Client: A tryptophan sits among aromatic neighbours in a loop of my target, a DUF1033 family protein from Bacillaceae. How does my nanobody meet it?

The target sequence is MKQTWTVLTTKSDAEPWWFFEGWERDIVSERKFESRQAALDAFLEEMKALKRQYPESKRKRENTIAFWNPEEISFCEACDDDLQLYHGLVIFEGNKPMDIHEEDIILEVNRTVGQV

The starting nanobody is QVQLVESGGGLVQAGGSLRLSCAASGRTFSIEAMGWFRQAQGKEREFVATIIWSSRRPYYTNSVKGRFTISRDDATNTVYLQMNSLKPEDTAIYYCAALVDGAWVFLRDSSDYNYWGQGTQVTVSS

Predicted structure:
Amino acid sequence: MKQTWTVLTTKSDAEPWWFFEGWERDIVSERKFESRQAALDAFLEEMKALKRQYPESKRKRENTIAFWNPEEISFCEACDDDLQLYHGLVIFEGNKPMDIHEEDIILEVNRTVGQV
Amino acid sequence: QVQLVESGGGLVQAGGSLRLSCAASGRTFSIEAMGWFRQAQGKEREFVATIIWSSRRPYYTNSVKGRFTISRDDATNTVYLQMNSLKPEDTAIYYCAALVDGAWVFLRDSSDYNYWGQGTQVTVSS
């Protein structure tokens, strides 16, 4: 079977590293690649674009990044409270978050976004 | 390094209510999510509900949505599961679970949770 890489963006009241049942409904954009390097290039380009657009960012690992504007809030009836809206960027290898080992990619992500 | 103690189980008639509690102790500052799984006799352990610690965002399996409510108390590091409109099929041992230092998480998968309580029996009679 061909290996597939996917770059996803999301909009959610949870950070993009929480994959709850139905999380796919939060996907805003999805780009599929048959090349590992092409996916990483697209991921880095999207990361830089989002960094310019949103004042706040954090990441869990190199493969999942949350961006947000503190003023962009959503009411959560289940919580009876307001929740922060996050714009997520995720890179998948197959059906799981990609395990990034490339040192130059890791360095670029770390330089751009602080880890949680 | 995190210890979880459940309480609140028991016997209740169908249509009734119970509230489960799970108190966390130890290195509780590292908890990222806490929740509940259940295991009926002869069946696999299944996801019930979880709450994200930082945001208090709750998640539920479909069969309990609208009937169960998960919440937390910051002061006591305790998670509650309010179970209303109980049915005989809710009969199970309920386990509290905690996620610590996960890289990325499928909250329905029991293998993503690091710490577990000993369980509390809930029995719903018809």

Consultant: Every structure and outcome here is a computed prediction, not a measurement. With each chain numbered sequentially, your tryptophan is W18, and the binder's E32, A33, I52, L99, V105 and L107 surround it. CDR3 runs along target W17 to E21, while CDR2 reaches target D13, A78 and L83. Each trial is compared with the reference, the best design so far, initially your starting nanobody.

Client: Would you expect Y59→M, W104→I and V105→Y to destabilise the complex?

Consultant: Yes, it is likely destabilised. In the reference, binder Y59 in CDR2 rests on target F20. In CDR3, W104 meets target F19 and P97, and V105 touches W18 while pairing backbones with W17 and F19. The variant cannot be placed reliably, so its contacts are unknown. Losing two aromatic surfaces may contribute.

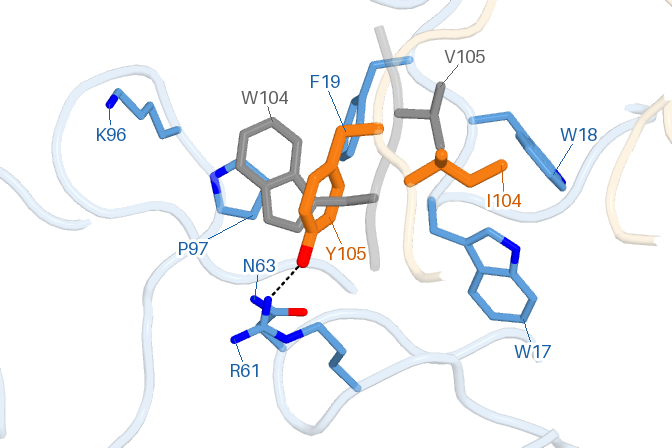
W104→I and V105→Y near target W17, W18 and F19, with old side chains gray, new ones orange and target residues blue. Dashes in these pictures mark polar contacts in a single prediction; a bond that most other predictions lack is treated as absent in the text.

Client: Does V105→T alone damage the interface?

Consultant: No, binding likely holds, and the reference stays. Threonine keeps the contact with target W18 and the backbone hydrogen bond to F19, though not the one to W17. Its valine-like shape may be enough.

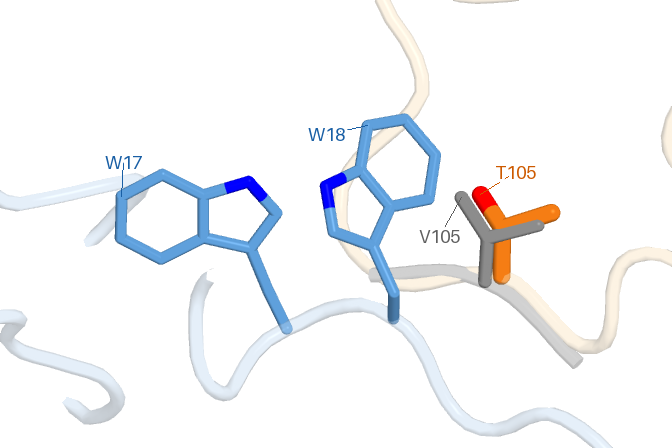
V105→T beside target W17 and W18.

Client: Is binding gained or reduced with L107→M?

Consultant: Neither; it is predicted to be about unchanged. Methionine lies against target W18 and F20 just as leucine does, plausibly because both offer these rings a similar amount of nonpolar surface.

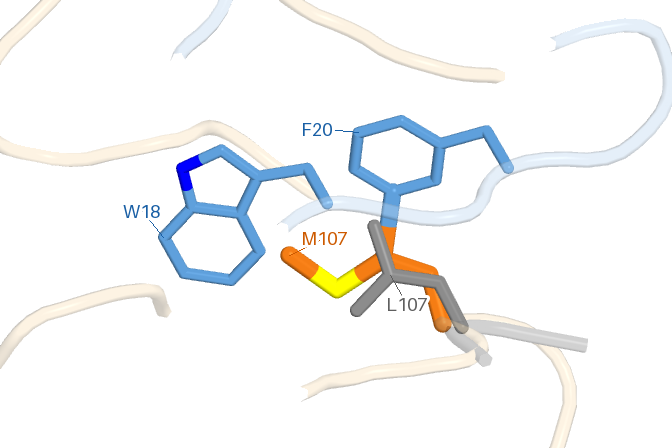
L107→M beside target W18 and F20.

Client: Are F106→D and L107→Q likely to hurt the interaction?

Consultant: No, it probably stays about the same. Aspartate only grazes target F19, where phenylalanine makes firm contact, but glutamine still meets W18 and F20. Elsewhere, binder S54 gains a hydrogen bond to target E15, and binder L99 leaves W18. These CDR3 positions seem to tolerate polar side chains, though gains may offset losses. Neither swap is kept.

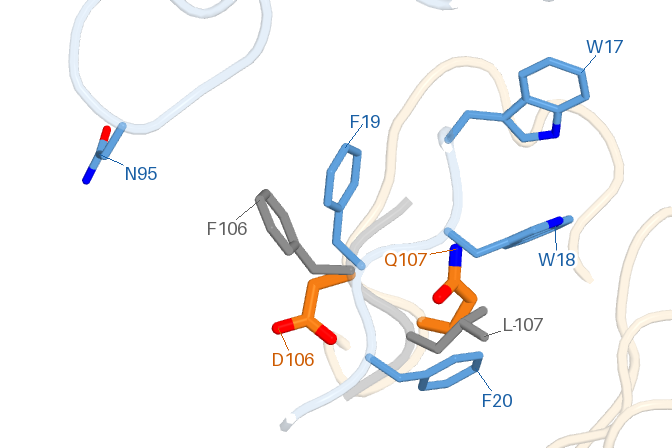
L107→Q and F106→D near target W18, F19 and F20.

Client: What do S55→I and P58→F do to binding?

Consultant: Decline, by prediction. In the reference's CDR2, S55 brushes target L83 and P58 sits against target A78. No dependable arrangement emerges for the variant. Added bulk or the loss of proline's rigidity could disturb the loop.

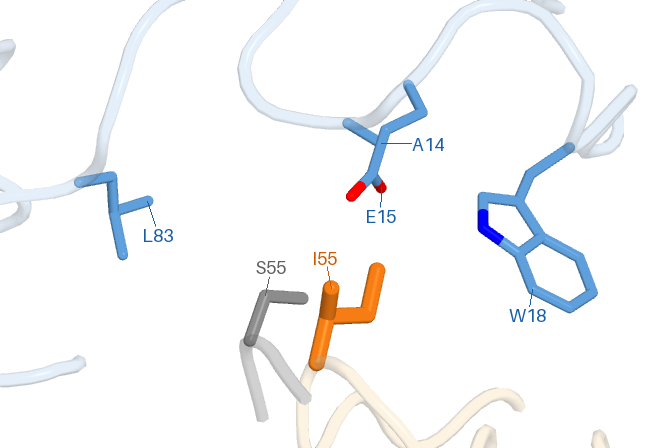
S55→I near target A14, E15, W18 and L83.

Client: Would A33→Q, Y59→F and G102→S destabilise the complex?

Consultant: Yes, and the predicted loss is large. Binder A33 in CDR1 touches target W18, Y59 touches F20, and the backbone of G102 in CDR3 hydrogen-bonds to target K60. The variant's placement is uncertain. Glutamine might crowd W18 where alanine fits, but that swap is not isolated.

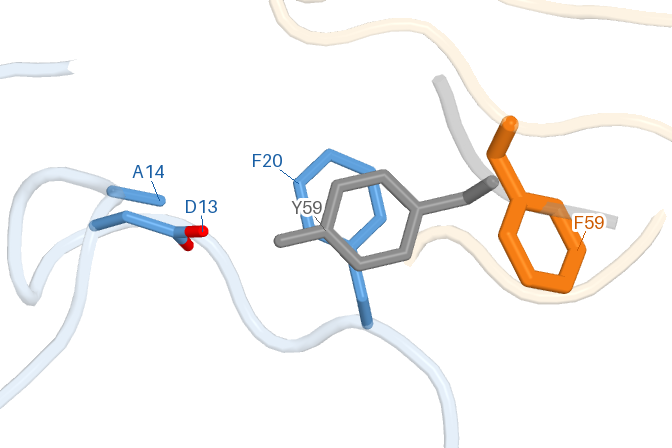
Y59→F near target D13, A14 and F20.

Client: Do Y59→Q, L99→M and G102→S damage the interface?

Consultant: Yes, binding likely suffers. These binder positions ordinarily meet target F20, W18 and K60 respectively, and the new contacts cannot be read with confidence. Glutamine offers F20 no aromatic ring, which is one possible cost.

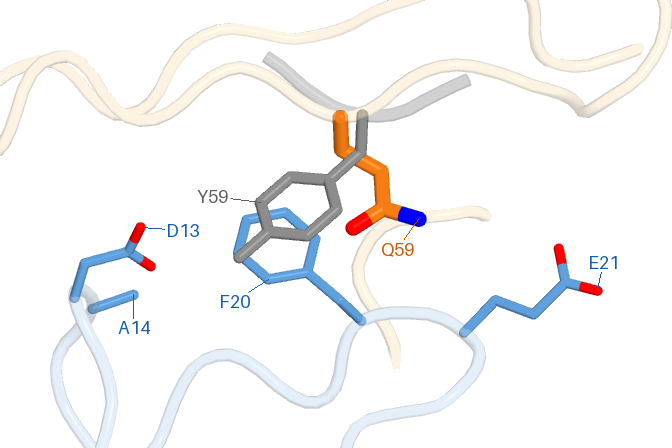
Y59→Q near target D13, A14, F20 and E21.

Client: Is binding gained or reduced with Y59→H and G102→D?

Consultant: Reduced, in the prediction. Histidine puts a smaller, more polar ring where tyrosine meets target F20. Aspartate might seem to suit target K60, but the existing bond there uses the binder's backbone. Without a trustworthy model of the complex, the cause stays open.

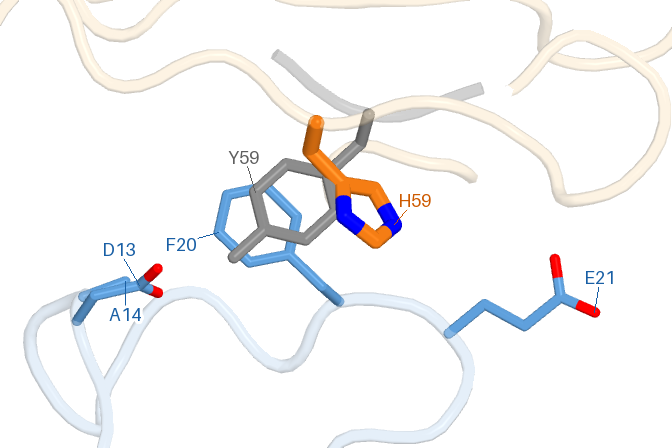
Y59→H near target D13, A14, F20 and E21.

Client: Are S55→D, R56→K and R57→K likely to hurt?

Consultant: Yes, they likely weaken binding. Binder S55 and R56 only skim target L83 and C79, whereas R57 touches L83 and forms a salt bridge with D13. The variant has no settled placement. Both lysines preserve positive charge, while the aspartate brings negative charge toward an acidic region and might be repelled.

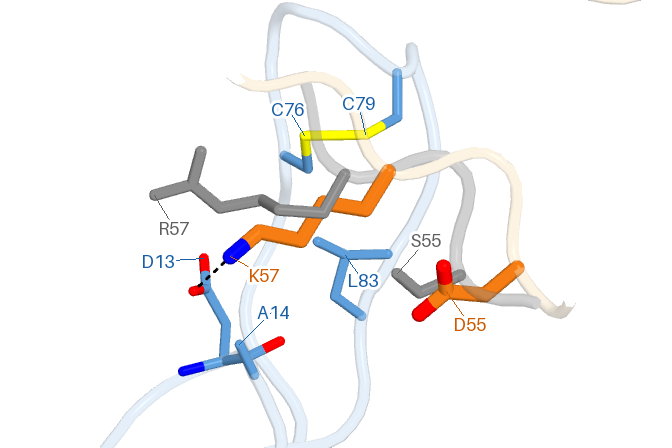
R57→K and S55→D near target D13, A14, C79 and L83.

Client: Give me a verdict on I52→R, Y59→S and R108→K.

Consultant: Decline, predicted to be steep. Binder I52 in CDR2 nestles against target W18 and F20, Y59 also covers F20, and R108 in CDR3 forms a salt bridge with target E21. The new contacts are unresolved. A charge at 52 and a tiny side chain at 59 could together strip nonpolar cover from those rings.

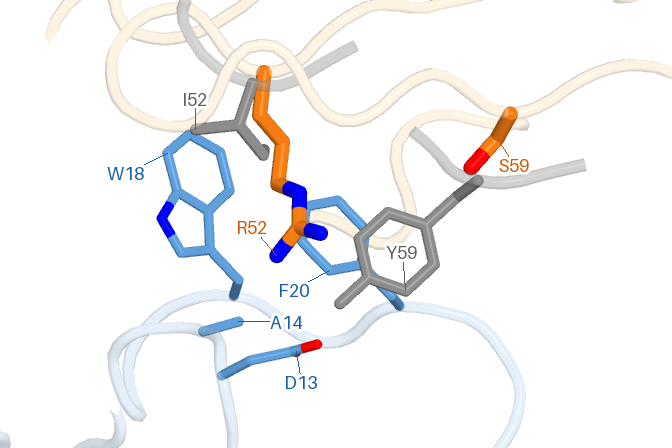
I52→R and Y59→S near target W18 and F20.

Client: Would you expect S55→T, R56→W and Y59→D to destabilise the complex?

Consultant: Yes, it is likely less stable, with no convincing fit. The swaps alter light contacts with target L83 and C79 and replace the ring on F20 with a charge. Every trial changing binder Y59 has fared worse, though always with other swaps present.

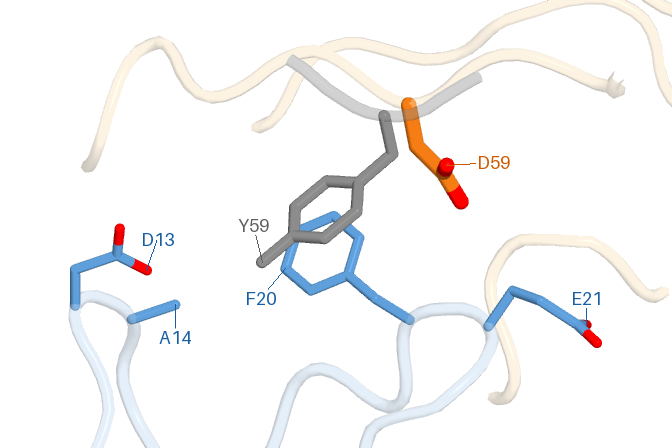
Y59→D near target D13, A14, F20 and E21.

Client: Do P58→Y and V105→I damage the interface?

Consultant: Yes, binding likely suffers. Proline's contact with target A78 and valine's with W17, W18 and F19 have no reliable counterparts in the variant. Both trials placing an aromatic at 58 fare worse, but isoleucine could also crowd the closely paired backbones.

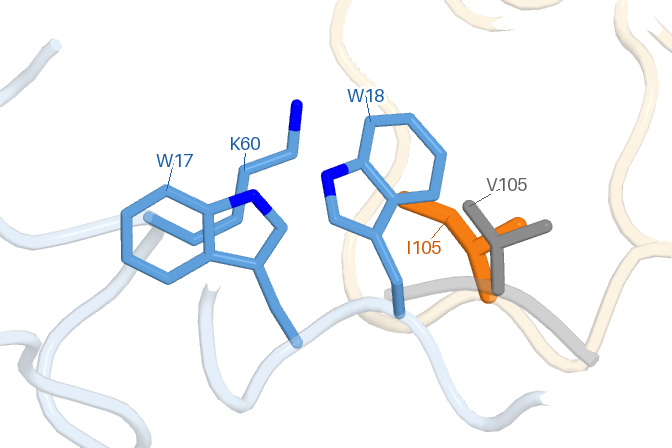
V105→I near target W17, W18 and K60.

Client: Is binding gained or reduced with R56→Y and F106→H?

Consultant: Greatly reduced, by prediction. The reference has R56 at the edge of target C79 and F106 against F19; the variant's position is unclear. Since aspartate at 106 is tolerated in another pairing, suspicion leans toward losing the arginine.

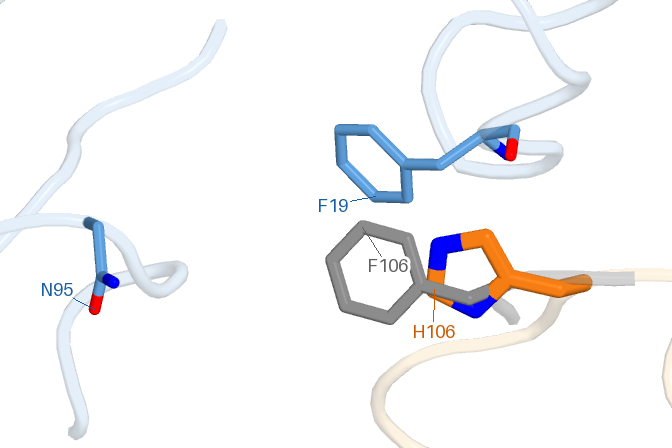
F106→H near target F19 and N95.

Client: Is R56→E alone likely to hurt?

Consultant: Yes, binding is expected to weaken, and no clear docking remains. Arginine's faint contact with target C79 hardly explains that. However, C79 lies in an acidic stretch including D81 and D82, which may attract arginine and repel glutamate.

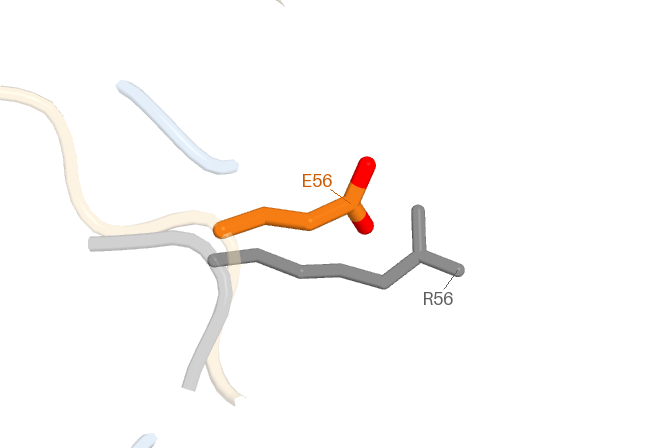
R56→E, with no target residue close enough to be drawn.

Client: A verdict on P58→K and R108→P?

Consultant: Improvement, predicted to be large, so this becomes the reference. Position 58 shifts its contact from target A78 to C79. Proline at 108 gives up the E21 salt bridge and finds no steady partner. Meanwhile, binder R56 gains a salt bridge with target D81, S54 hydrogen-bonds to E15, and R57 meets A14. CDR2 seems better seated, perhaps helped by lysine's charge near the acidic stretch, but neither swap can take sole credit.

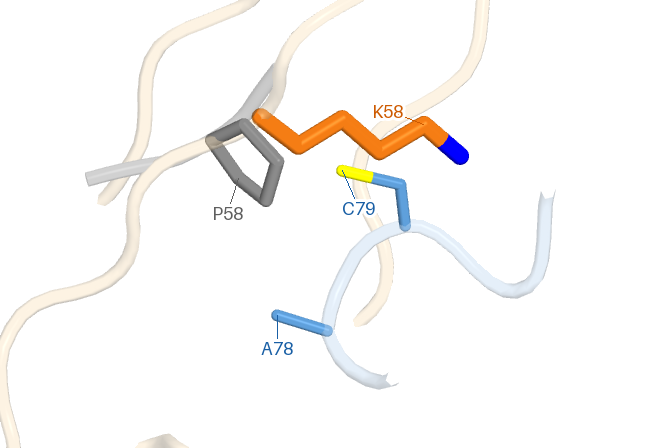
P58→K beside target A78 and C79.

Client: Would G102→R destabilise this new reference?

Consultant: No, the complex is likely stabilised, and the swap is carried forward. Arginine keeps the same backbone hydrogen bond to target K60 that glycine makes, so the contacts do not explain the gain.

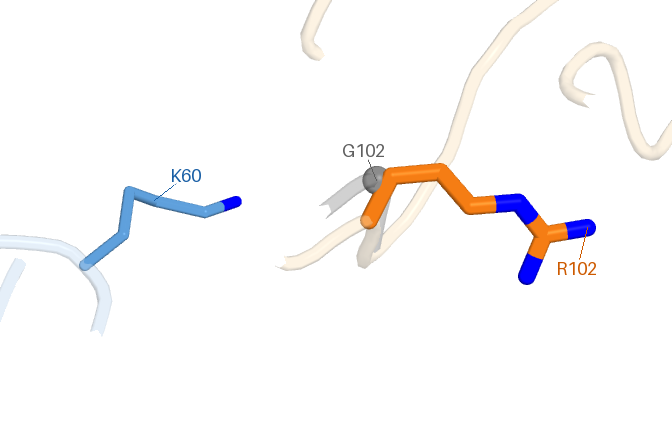
G102→R beside target K60.

Client: Does R57→V damage the interface?

Consultant: Yes, binding likely suffers badly, and the reference stays. Valine touches target D13 and A14 but loses arginine's salt bridge with D13 and its reach to L83. This single swap suggests that the position needs length and positive charge.

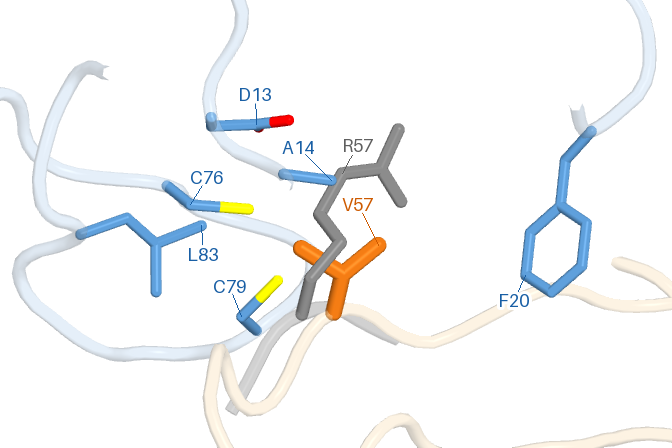
R57→V near target D13, A14 and L83.

Client: Is binding gained or reduced with R57→K, L99→V and A103→G?

Consultant: Gained, in the prediction, and all three are kept. Lysine retains the target D13 salt bridge and the A14 and L83 contacts, so its earlier setback may reflect the accompanying swaps. Valine still meets W18. Glycine only brushes R61 and nearby residues, where alanine rests against R61.

Elsewhere, binder D101 gains a salt bridge with target R61, W104 reaches K96, and framework F47 meets F20. Binder I52 leaves F20, while contacts the reference has acquired, from Y59 to E21 and F106 to P97, disappear. Smaller side chains may let CDR3 settle differently, but the credit is shared.

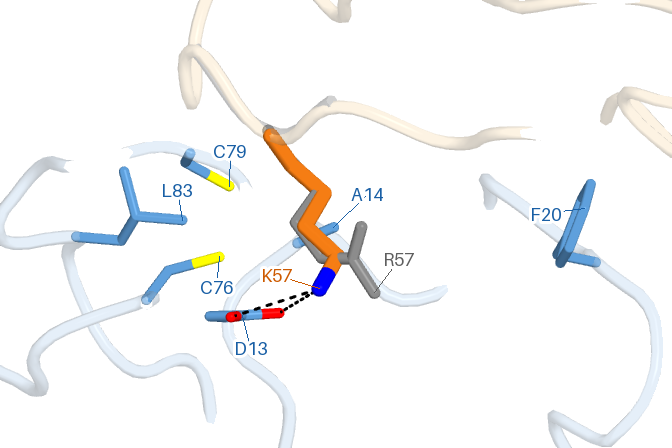
R57→K near target D13, A14 and L83.

Client: Which design is best overall?

Consultant: That last one, carrying R57→K, P58→K, L99→V, G102→R, A103→G and R108→P. It is predicted to bind far better than the start, with a confidently modelled interface in which P108 now touches target F20.

Its sequence is QVQLVESGGGLVQAGGSLRLSCAASGRTFSIEAMGWFRQAQGKEREFVATIIWSSRKKYYTNSVKGRFTISRDDATNTVYLQMNSLKPEDTAIYYCAAVVDRGWVFLPDSSDYNYWGQGTQVTVSS

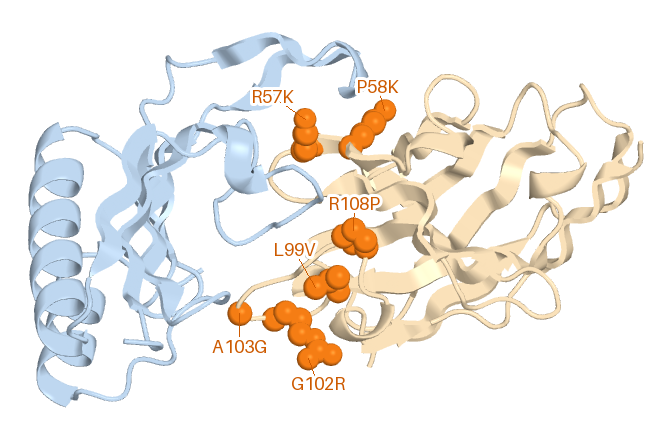
The final complex, with the target pale blue, the binder pale orange and side chains differing from the start as orange spheres.

Client: So what does this target want from a binder?

Consultant: The predictions favor nonpolar cover for its aromatic loop. Binder A33, I52, V99, V105 and L107 meet W18, F47 and Y59 meet F20, and W104 lies across W17, F19, K96 and P97. Position 105 pairs backbones with the loop and accepts compact valine or threonine, while 106 and 107 appear more forgiving.

Around that core, they favor matched charges: long, positive side chains at binder 56 and 57 for target D81 and D13, and acidic E32 and D101 for target K60 and R61. Arginine is favored at 102, as is lysine at 58 together with proline at 108.

The clearest things to avoid are glutamate at 56 and valine at 57. On weaker evidence from combined swaps, the predictions also disfavor aromatics at 58, replacing Y59 or W104, and large polar side chains at 33 or 52.